The starting design is a 126-residue nanobody that lies across the strands of its target, a PARP-type domain-containing protein from Candidatus Rokubacteria bacterium, while its framework reaches a neighbouring helix.

Target: MDTQALRILIRKKIRKKLDDGSLPHGSASTVWWSPGDGETCDACGMTITKGQLLMDGAARVGRGDWSVQFHVACFEVWNEERRTRKTA

Starting binder: QVQLQESGGGLVQAGGSLRLSCAASERTDSIDSFGWFRQGPGKEREFAAAIFLRDDSTYYADSVKGRFTISRDNDKNTVYLQMNSLKPDDTAVYYCAADPKDWRKWRRSGKAVLYWGQGTQVTVSS

The two are predicted to dock like this:
């Protein structure tokens, strides 16, 4: 499966999770990064391996923060979709 | 407290090259990694590249892989981003950033610090 096809599948999954409340809509204004070490990506559900970079963010939800861990590509898609999945 | 200063931005034609520099104000023995992020017009800030100081391993966003190279000077507390084959879509403010060692520990206590530079503009004309 090529990179563009994978990105489309990731986007569909992220849209579903945003719509059902499994991912936050607030921005992650603060992010950290590290090599993967077997974490589960909160967007696609797949493993973040040692050859991949983990993006660790805190999205503001009400008075608290919702911690998310994503692949880089998943973080990018989530950031695009979270802005557009509200009323429009 | 670490201060980061970017330099090397400017105007360049498509297909051209630029090298960005990021100088850290203090020794990097408290730093785990450096990263480059960019924010294009009307877009969110996005990851471009990272280098980990322990082993010099590097990571790149798909959109820059093969065209950009992150590197560092061992003793000068300076990180570089060599940008080749530039495209108009690479137009952005480029930010240097640094993760401190043990950021995971401090993140859970709400005390983690992430260091950002002020940014340098890169404009790629068609």
């Amino acid at each position: 499966m090529d990179t563009q096809a994978l990105r489309i599948l990731i986007r569909k999954k992220i849209r579903k999770k945003l719509d059902d409340g499994s991912l936050p809509h607030g921005s992650a204004s603060t992010v950290w990064w590290s090599p993967g070490d077997g974490e589960t990506c909160d967007a696609c559900g797949m493993t973040i391996t040692k050859g991949q970079l983990l993006m660790d963010g805190a999205a503001r939800v009400g008075r608290g923060d919702w911690s998310v861990q994503f692949h880089v590509a998943c973080f990018e898609v989530w950031n695009e979709e979270r802005r557009t999945r509200k009323t429009a | 407290q670490v201060q980061l200063q970017e330099s090397g931005g400017g105007l360049v034609q498509a297909g051209g090259s630029l090298r960005l520099s990021c100088a850290a104000s203090e020794r990097t023995d408290s730093i785990d990694s450096f990263g480059w992020f960019r924010q294009g017009p009307g877009k969110e800030r996005e990851f471009a590249a990272a280098i980990f100081l322990r082993d010099d391993s590097t990571y790149y966003a798909d959109s820059v892989k093969g065209r950009f190279t992150i590197s560092r000077d061992n003793d000068k507390n300076t990180v570089y981003l060599q940008m080749n084959s530039l495209k108009p879509d690479d137009t952005a403010v480029y930010y240097c950033a640094a993760d401190p060692k043990d950021w995971r520990k401090w993140r859970r206590s709400g005390k983690a610090v992430l260091y950002w530079g002020q940014g340098t503009q890169v404009t790629v004309s068609s």

Numbering runs sequentially along each chain, with no antibody scheme. The binder's CDR3 gathers around target Trp32 and Trp33, and its CDR2 covers target Pro35 and Leu53. From the framework, Phe37 and Phe47 meet target Met55, and Glu44 forms salt bridges with target Arg82 and Arg83.

All structures and binding changes here are computed, not measured in a lab. Each candidate adds mutations to the reference, the best binder so far.

Problem: In CDR3, Ala112 rests on target Trp32, which binder Val113 only grazes. Would one expect A112G/V113N to bind less well than the reference?

Solution: Yes, much weaker binding is predicted. Neither new residue holds a steady contact, and binder Trp103 leaves target Asp56, suggesting an unsettled loop.

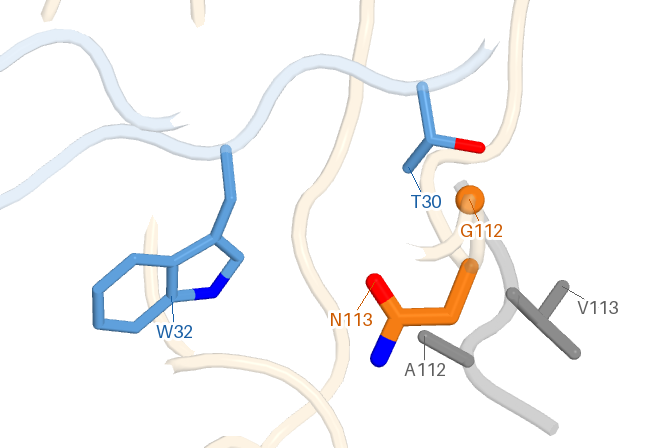
A112G/V113N near target Thr30 and Trp32, the old binder overlaid on the new pose, with old side chains gray, new ones orange and target residues blue. In every panel, a dashed line is a polar contact in that particular model; a bond that most other predictions lack is treated as absent in the text.

Problem: CDR3's Asp99 touches target Trp32 and Trp33, hydrogen-bonding to the latter's backbone. Which bin fits D99K: stronger binder, weaker binder or no change?

Solution: A predicted stronger binder, and the new reference. Lysine keeps those contacts despite the reversed charge. Neighbouring contacts are both gained and lost, leaving no clear explanation.

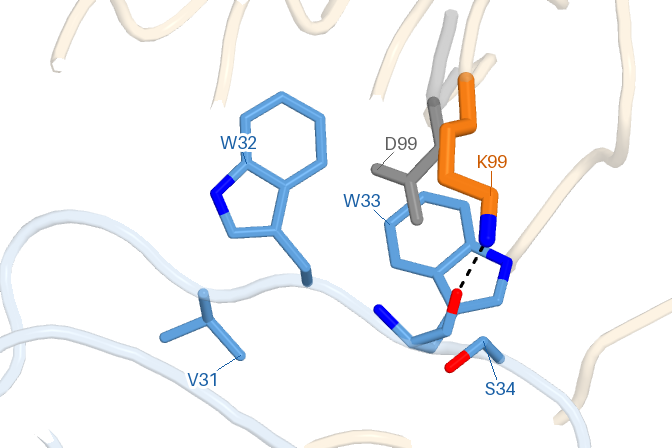
D99K beside target Val31 through Ser34.

Problem: CDR1's Ser33 hydrogen-bonds to target Trp33, and CDR2's Phe52 lies against target Trp33, Ser34, Pro35 and Leu53. Would I regret ordering S33K/F52Y?

Solution: Probably; predicted binding gets far worse, and the binder cannot be placed reliably. A long, charged lysine may crowd target Trp33, though the tyrosine could also contribute.

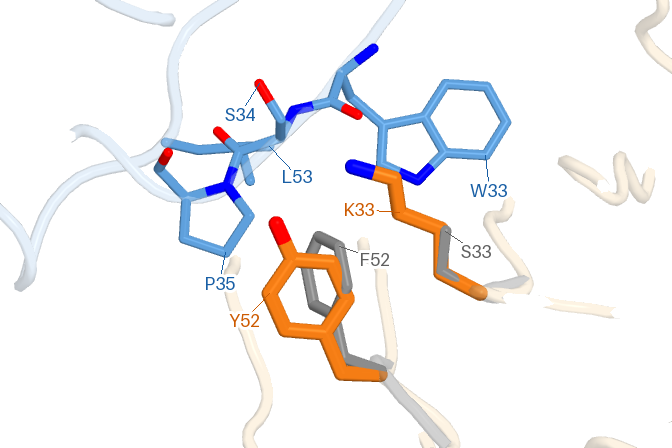
S33K/F52Y laid onto the earlier pose, with target Trp33, Pro35 and Leu53.

Problem: In CDR3, Val113 skims target Trp32, while Leu114 contacts both target Trp32 and Trp33. What happens to binding with V113N/L114N?

Solution: It is predicted to go up, and this becomes the reference. Both asparagines touch target Trp32, and binder Asn114 hydrogen-bonds to the backbone of target Val31. An amide pairing with exposed strand backbone plausibly helps, although neither mutation is tested alone.

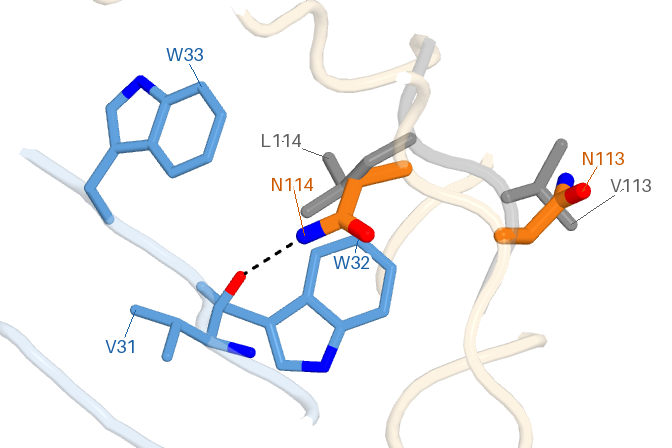
V113N/L114N with target Val31, Trp32 and Trp33.

Problem: CDR1's Phe34 and CDR2's Ala50 hardly reach target Trp33. Does F34Y/A50P gain or lose predicted affinity?

Solution: It loses a great deal of predicted affinity. Binder Pro50 reaches target Trp33 and Leu53, but binder Phe37 loses target Met55. Proline may distort the strand supporting this face.

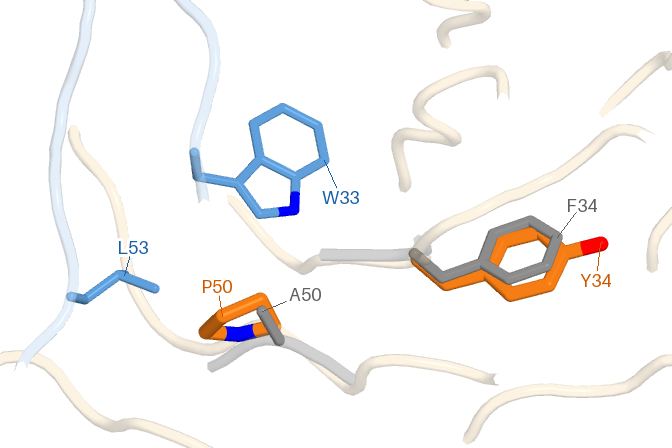
F34Y/A50P with target Trp33 and Leu53.

Problem: CDR1's Gly35 brushes target Trp33, and CDR3's Asn114 bonds to target Val31. Is weaker binding expected from G35H/N114H?

Solution: Yes, modelled binding is far weaker. Binder His35 bonds to the backbone of target Trp33, but the pose shifts, binder Ser33 and Phe37 lose that tryptophan, and the bond to target Val31 disappears. Added bulk may be displacing the binder.

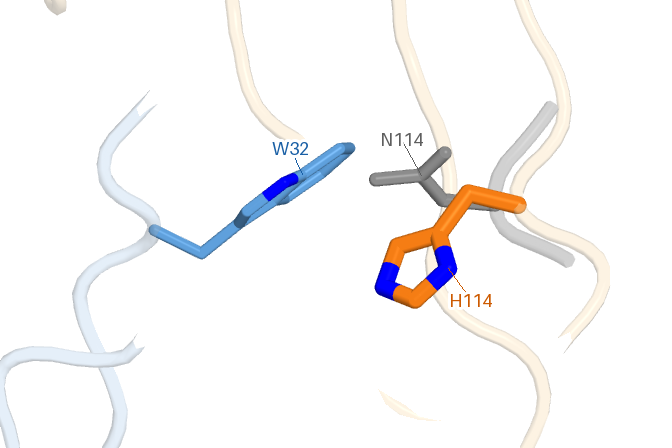
N114H beside target Trp32, the old binder overlaid on the new pose.

Problem: In CDR2, Phe52 and Tyr59 share target Pro35 and Leu53, and the tyrosine also bonds to the backbone of target Lys50. Is F52Y/Y59I stronger, weaker or unchanged?

Solution: Much weaker, by prediction, with no trustworthy pose. Isoleucine has neither tyrosine's broad ring nor its hydroxyl, which could account for part of the loss.

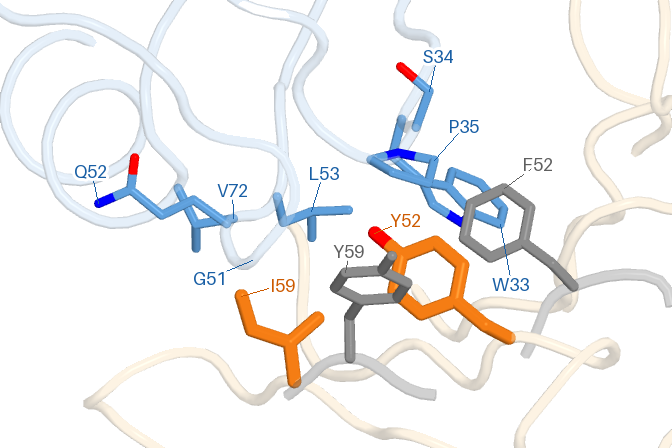
F52Y/Y59I with target Trp33, Pro35, Gln52 and Leu53.

Problem: Binder Phe34 is peripheral, while binder Tyr59 spreads over target Pro35, Gly51, Gln52 and Leu53. Is F34M/Y59D an order I'd regret?

Solution: Probably; modelled binding collapses, and no dependable complex emerges. A short, charged aspartate seems poor cover for this partly hydrophobic patch, and methionine might disturb the binder's core.

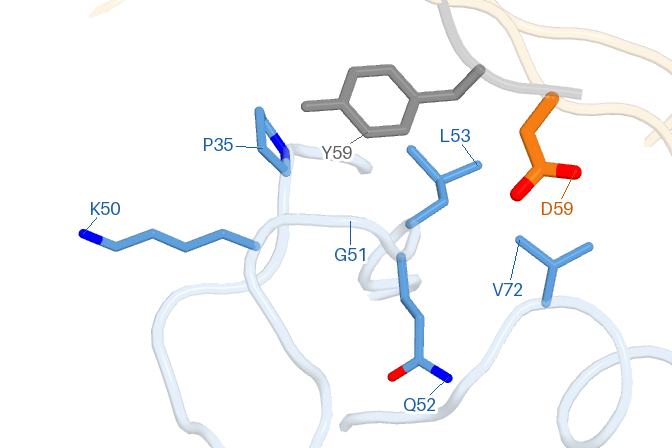
Y59D with target Pro35, Lys50, Gln52 and Leu53.

Problem: Binder Phe52 sits among target Trp33, Pro35 and Leu53, and CDR3's Lys111 just reaches target Trp32. How does binding respond to F52K/K111L?

Solution: It is expected to fall sharply, and the binder's placement becomes uncertain. Burying a charge among hydrophobic side chains is a likely cost, though the pair's effects are not separated.

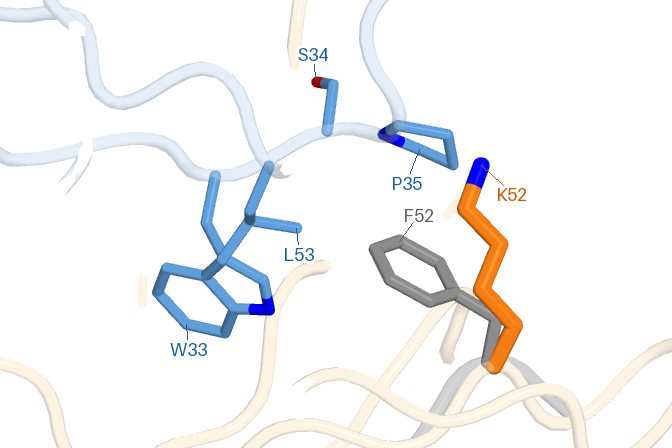
F52K laid onto the earlier pose, with target Trp33, Pro35 and Leu53.

Problem: Binder Lys99 touches target Trp32 and hydrogen-bonds to target Trp33 and Ser34, while binder Ala112 now grazes target Thr30. Is computed affinity gained or lost with K99Q/A112G?

Solution: Predicted affinity is gained, making this the reference. Binder Gln99 keeps the bond to target Trp33's backbone, and framework Trp116 joins in against that residue. A neutral amide may be easier to bury than lysine. A112G and V113N, harmful together earlier, are now both carried forward, so context appears to matter.

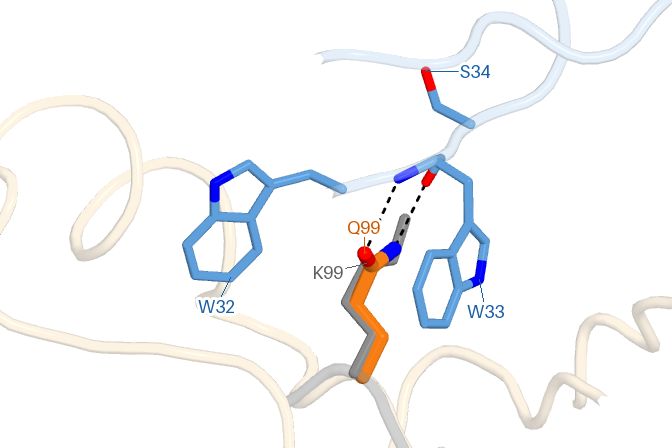
K99Q with target Trp32, Trp33 and Ser34.

Problem: Binder Gln99 lies against target Trp33 and bonds to its backbone. Would one expect Q99I to bind less well?

Solution: Yes, weaker binding is predicted. Isoleucine touches target Trp32 and Trp33, but the hydrogen bond goes, and binder Asn114 and Trp116 lose target Trp33. The added packing apparently does not compensate.

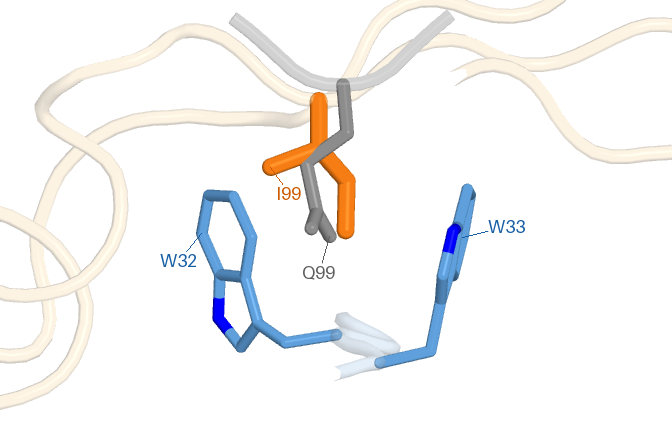
Q99I with target Trp32 and Trp33.

Problem: Binder Phe52 covers target Trp33 through Pro35 plus Leu53, and CDR3's Trp103 meets target Trp32 and Ser34. Where does F52Y/W103H belong: stronger, weaker or no change?

Solution: Among the predicted weaker binders. Binder Tyr52 gains a bond to target Trp33's backbone but gives up target Leu53, and neither new residue packs against target Ser34. Reduced coverage may outweigh the bond.

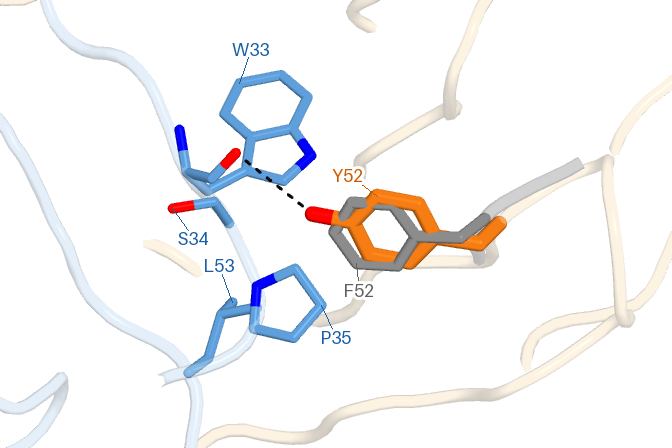
F52Y with target Trp33, Ser34, Pro35 and Leu53.

Problem: CDR3's Arg104 skims target Ser34, while binder Asn114 bonds to target Val31 and touches target Trp32 and Trp33. Would ordering R104Y/N114F bring regret?

Solution: Probably; computed binding gets worse. Binder Tyr104 finds no lasting contact, and Phe114 keeps only target Trp32. Its ring cannot replace the amide's hydrogen bond, which may contribute.

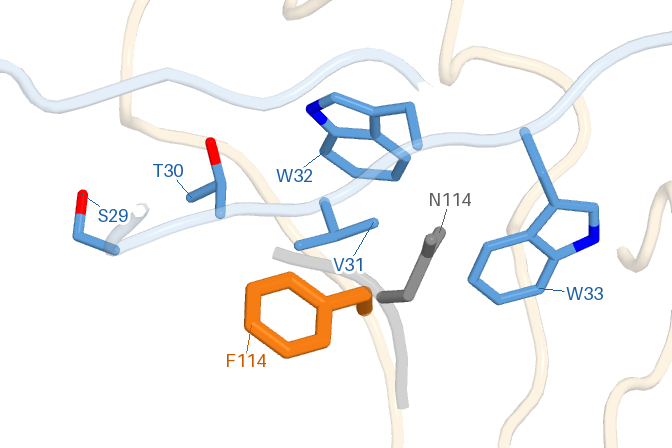
N114F with target Ser29 through Trp33.

Problem: Binder Gln99 bonds to target Trp33, and binder Asn113 now rests on target Thr30. What does Q99P/N113A do to binding?

Solution: Predicted binding drops steeply. The hydrogen bond is lost and alanine scarcely reaches target Thr30, although binder Arg104 gains a salt bridge to target Glu39. Proline may be reshaping CDR3.

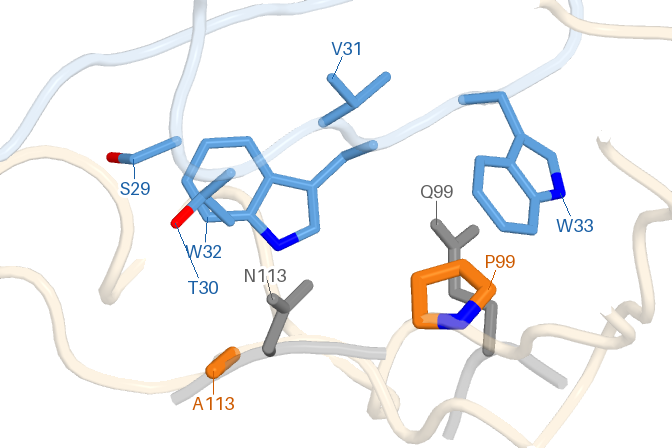
Q99P/N113A with target Ser29 through Trp33.

Problem: Binder Gln99 and Asn114 bond to the target backbone at Trp33 and Val31, respectively. Does Q99P/N114L gain or lose modelled affinity?

Solution: It loses heavily in the prediction. Both replacements still touch the strand, but neither hydrogen-bonds to it, suggesting that packing alone is a poor substitute.

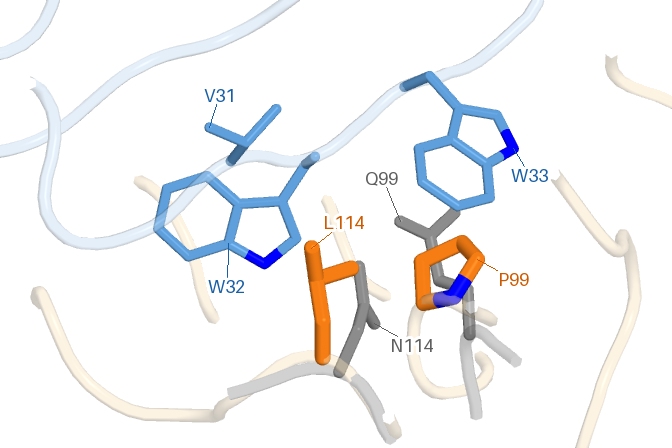
Q99P/N114L with target Val31, Trp32 and Trp33.

Problem: Binder Gln99 holds target Trp33, while CDR3's Gly110 lightly brushes target Arg60. Is Q99L/G110L expected to bind less well than the reference?

Solution: No, comparable binding is predicted, and the reference stays. Binder Leu99 touches target Trp32 and Trp33 without the hydrogen bond. Binder Leu110 reaches target Asp65, and binder Ser109 makes a backbone hydrogen bond with target Arg60, perhaps offsetting that loss.

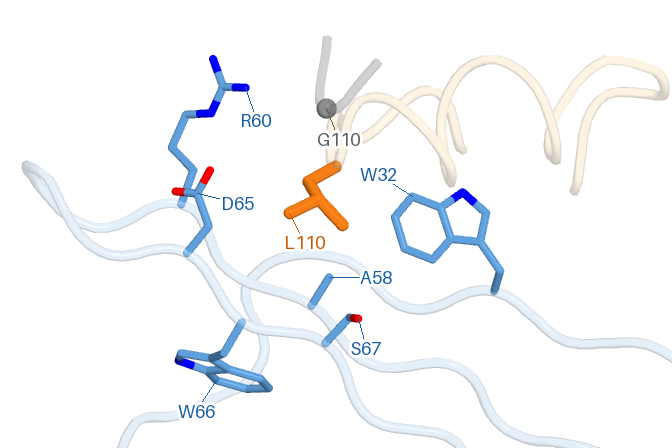
G110L with target Trp32, Arg60 and Asp65.

Problem: Binder Gly112 makes only glancing contact with target Thr30 and Trp32. Does G112F sort as stronger, weaker or no change?

Solution: Essentially no predicted change, so the reference stands. The ring merely grazes target Trp32, apparently finding little to grip.

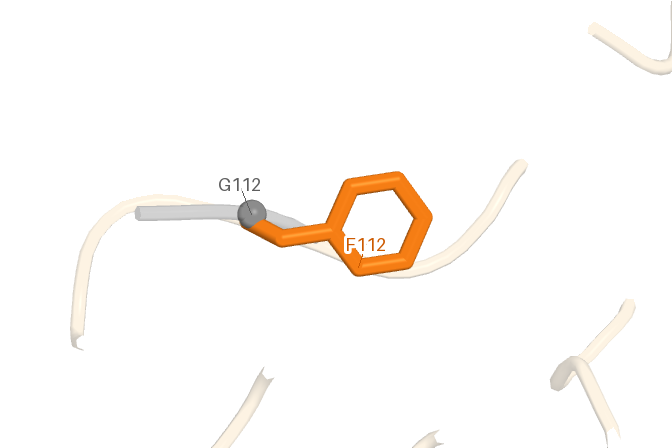
G112F, with no target residue close enough to draw.

The best design overall is the K99Q/A112G candidate, which differs from the start by D99Q/A112G/V113N/L114N. Its interface is modelled with confidence, and its predicted binding is far better than the starting design's.

Final binder: QVQLQESGGGLVQAGGSLRLSCAASERTDSIDSFGWFRQGPGKEREFAAAIFLRDDSTYYADSVKGRFTISRDNDKNTVYLQMNSLKPDDTAVYYCAAQPKDWRKWRRSGKGNNYWGQGTQVTVSS

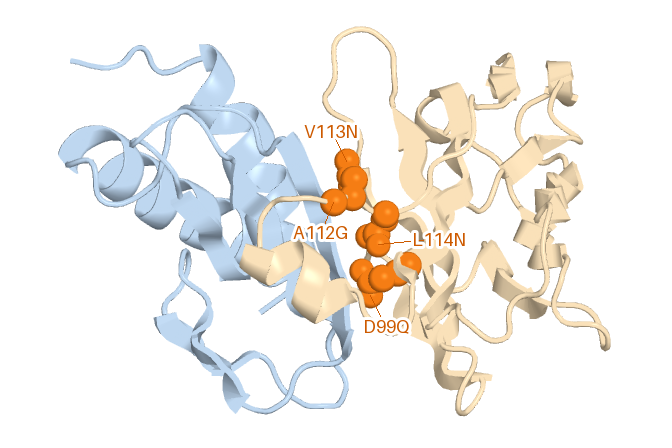
The final complex, target pale blue and binder pale orange, with side chains that differ from the start as orange spheres.

The predictions favor a binder that surrounds target Trp32 and Trp33 while hydrogen-bonding to their strand's backbone. Neutral amides at binder positions 99 and 114 suit that job, supported by binder Ser33, Trp103, Trp106 and Trp116. The predictions also favor keeping aromatic Phe52 and Tyr59 in CDR2 over target Pro35 and Leu53. Binder Phe37 and Phe47 supply hydrophobic packing, and binder Glu44 and Arg107 supply salt bridges, though none of these four is varied. Binder position 112 accepts either glycine or phenylalanine.

The warnings come mostly from paired mutations, so individual blame is tentative. In the binder, the predictions argue against charge at 33, 52 or 59, proline at 50 or 99, bulk at 35, and trading the amides at 99 and 114 for hydrophobic side chains without making new contacts elsewhere.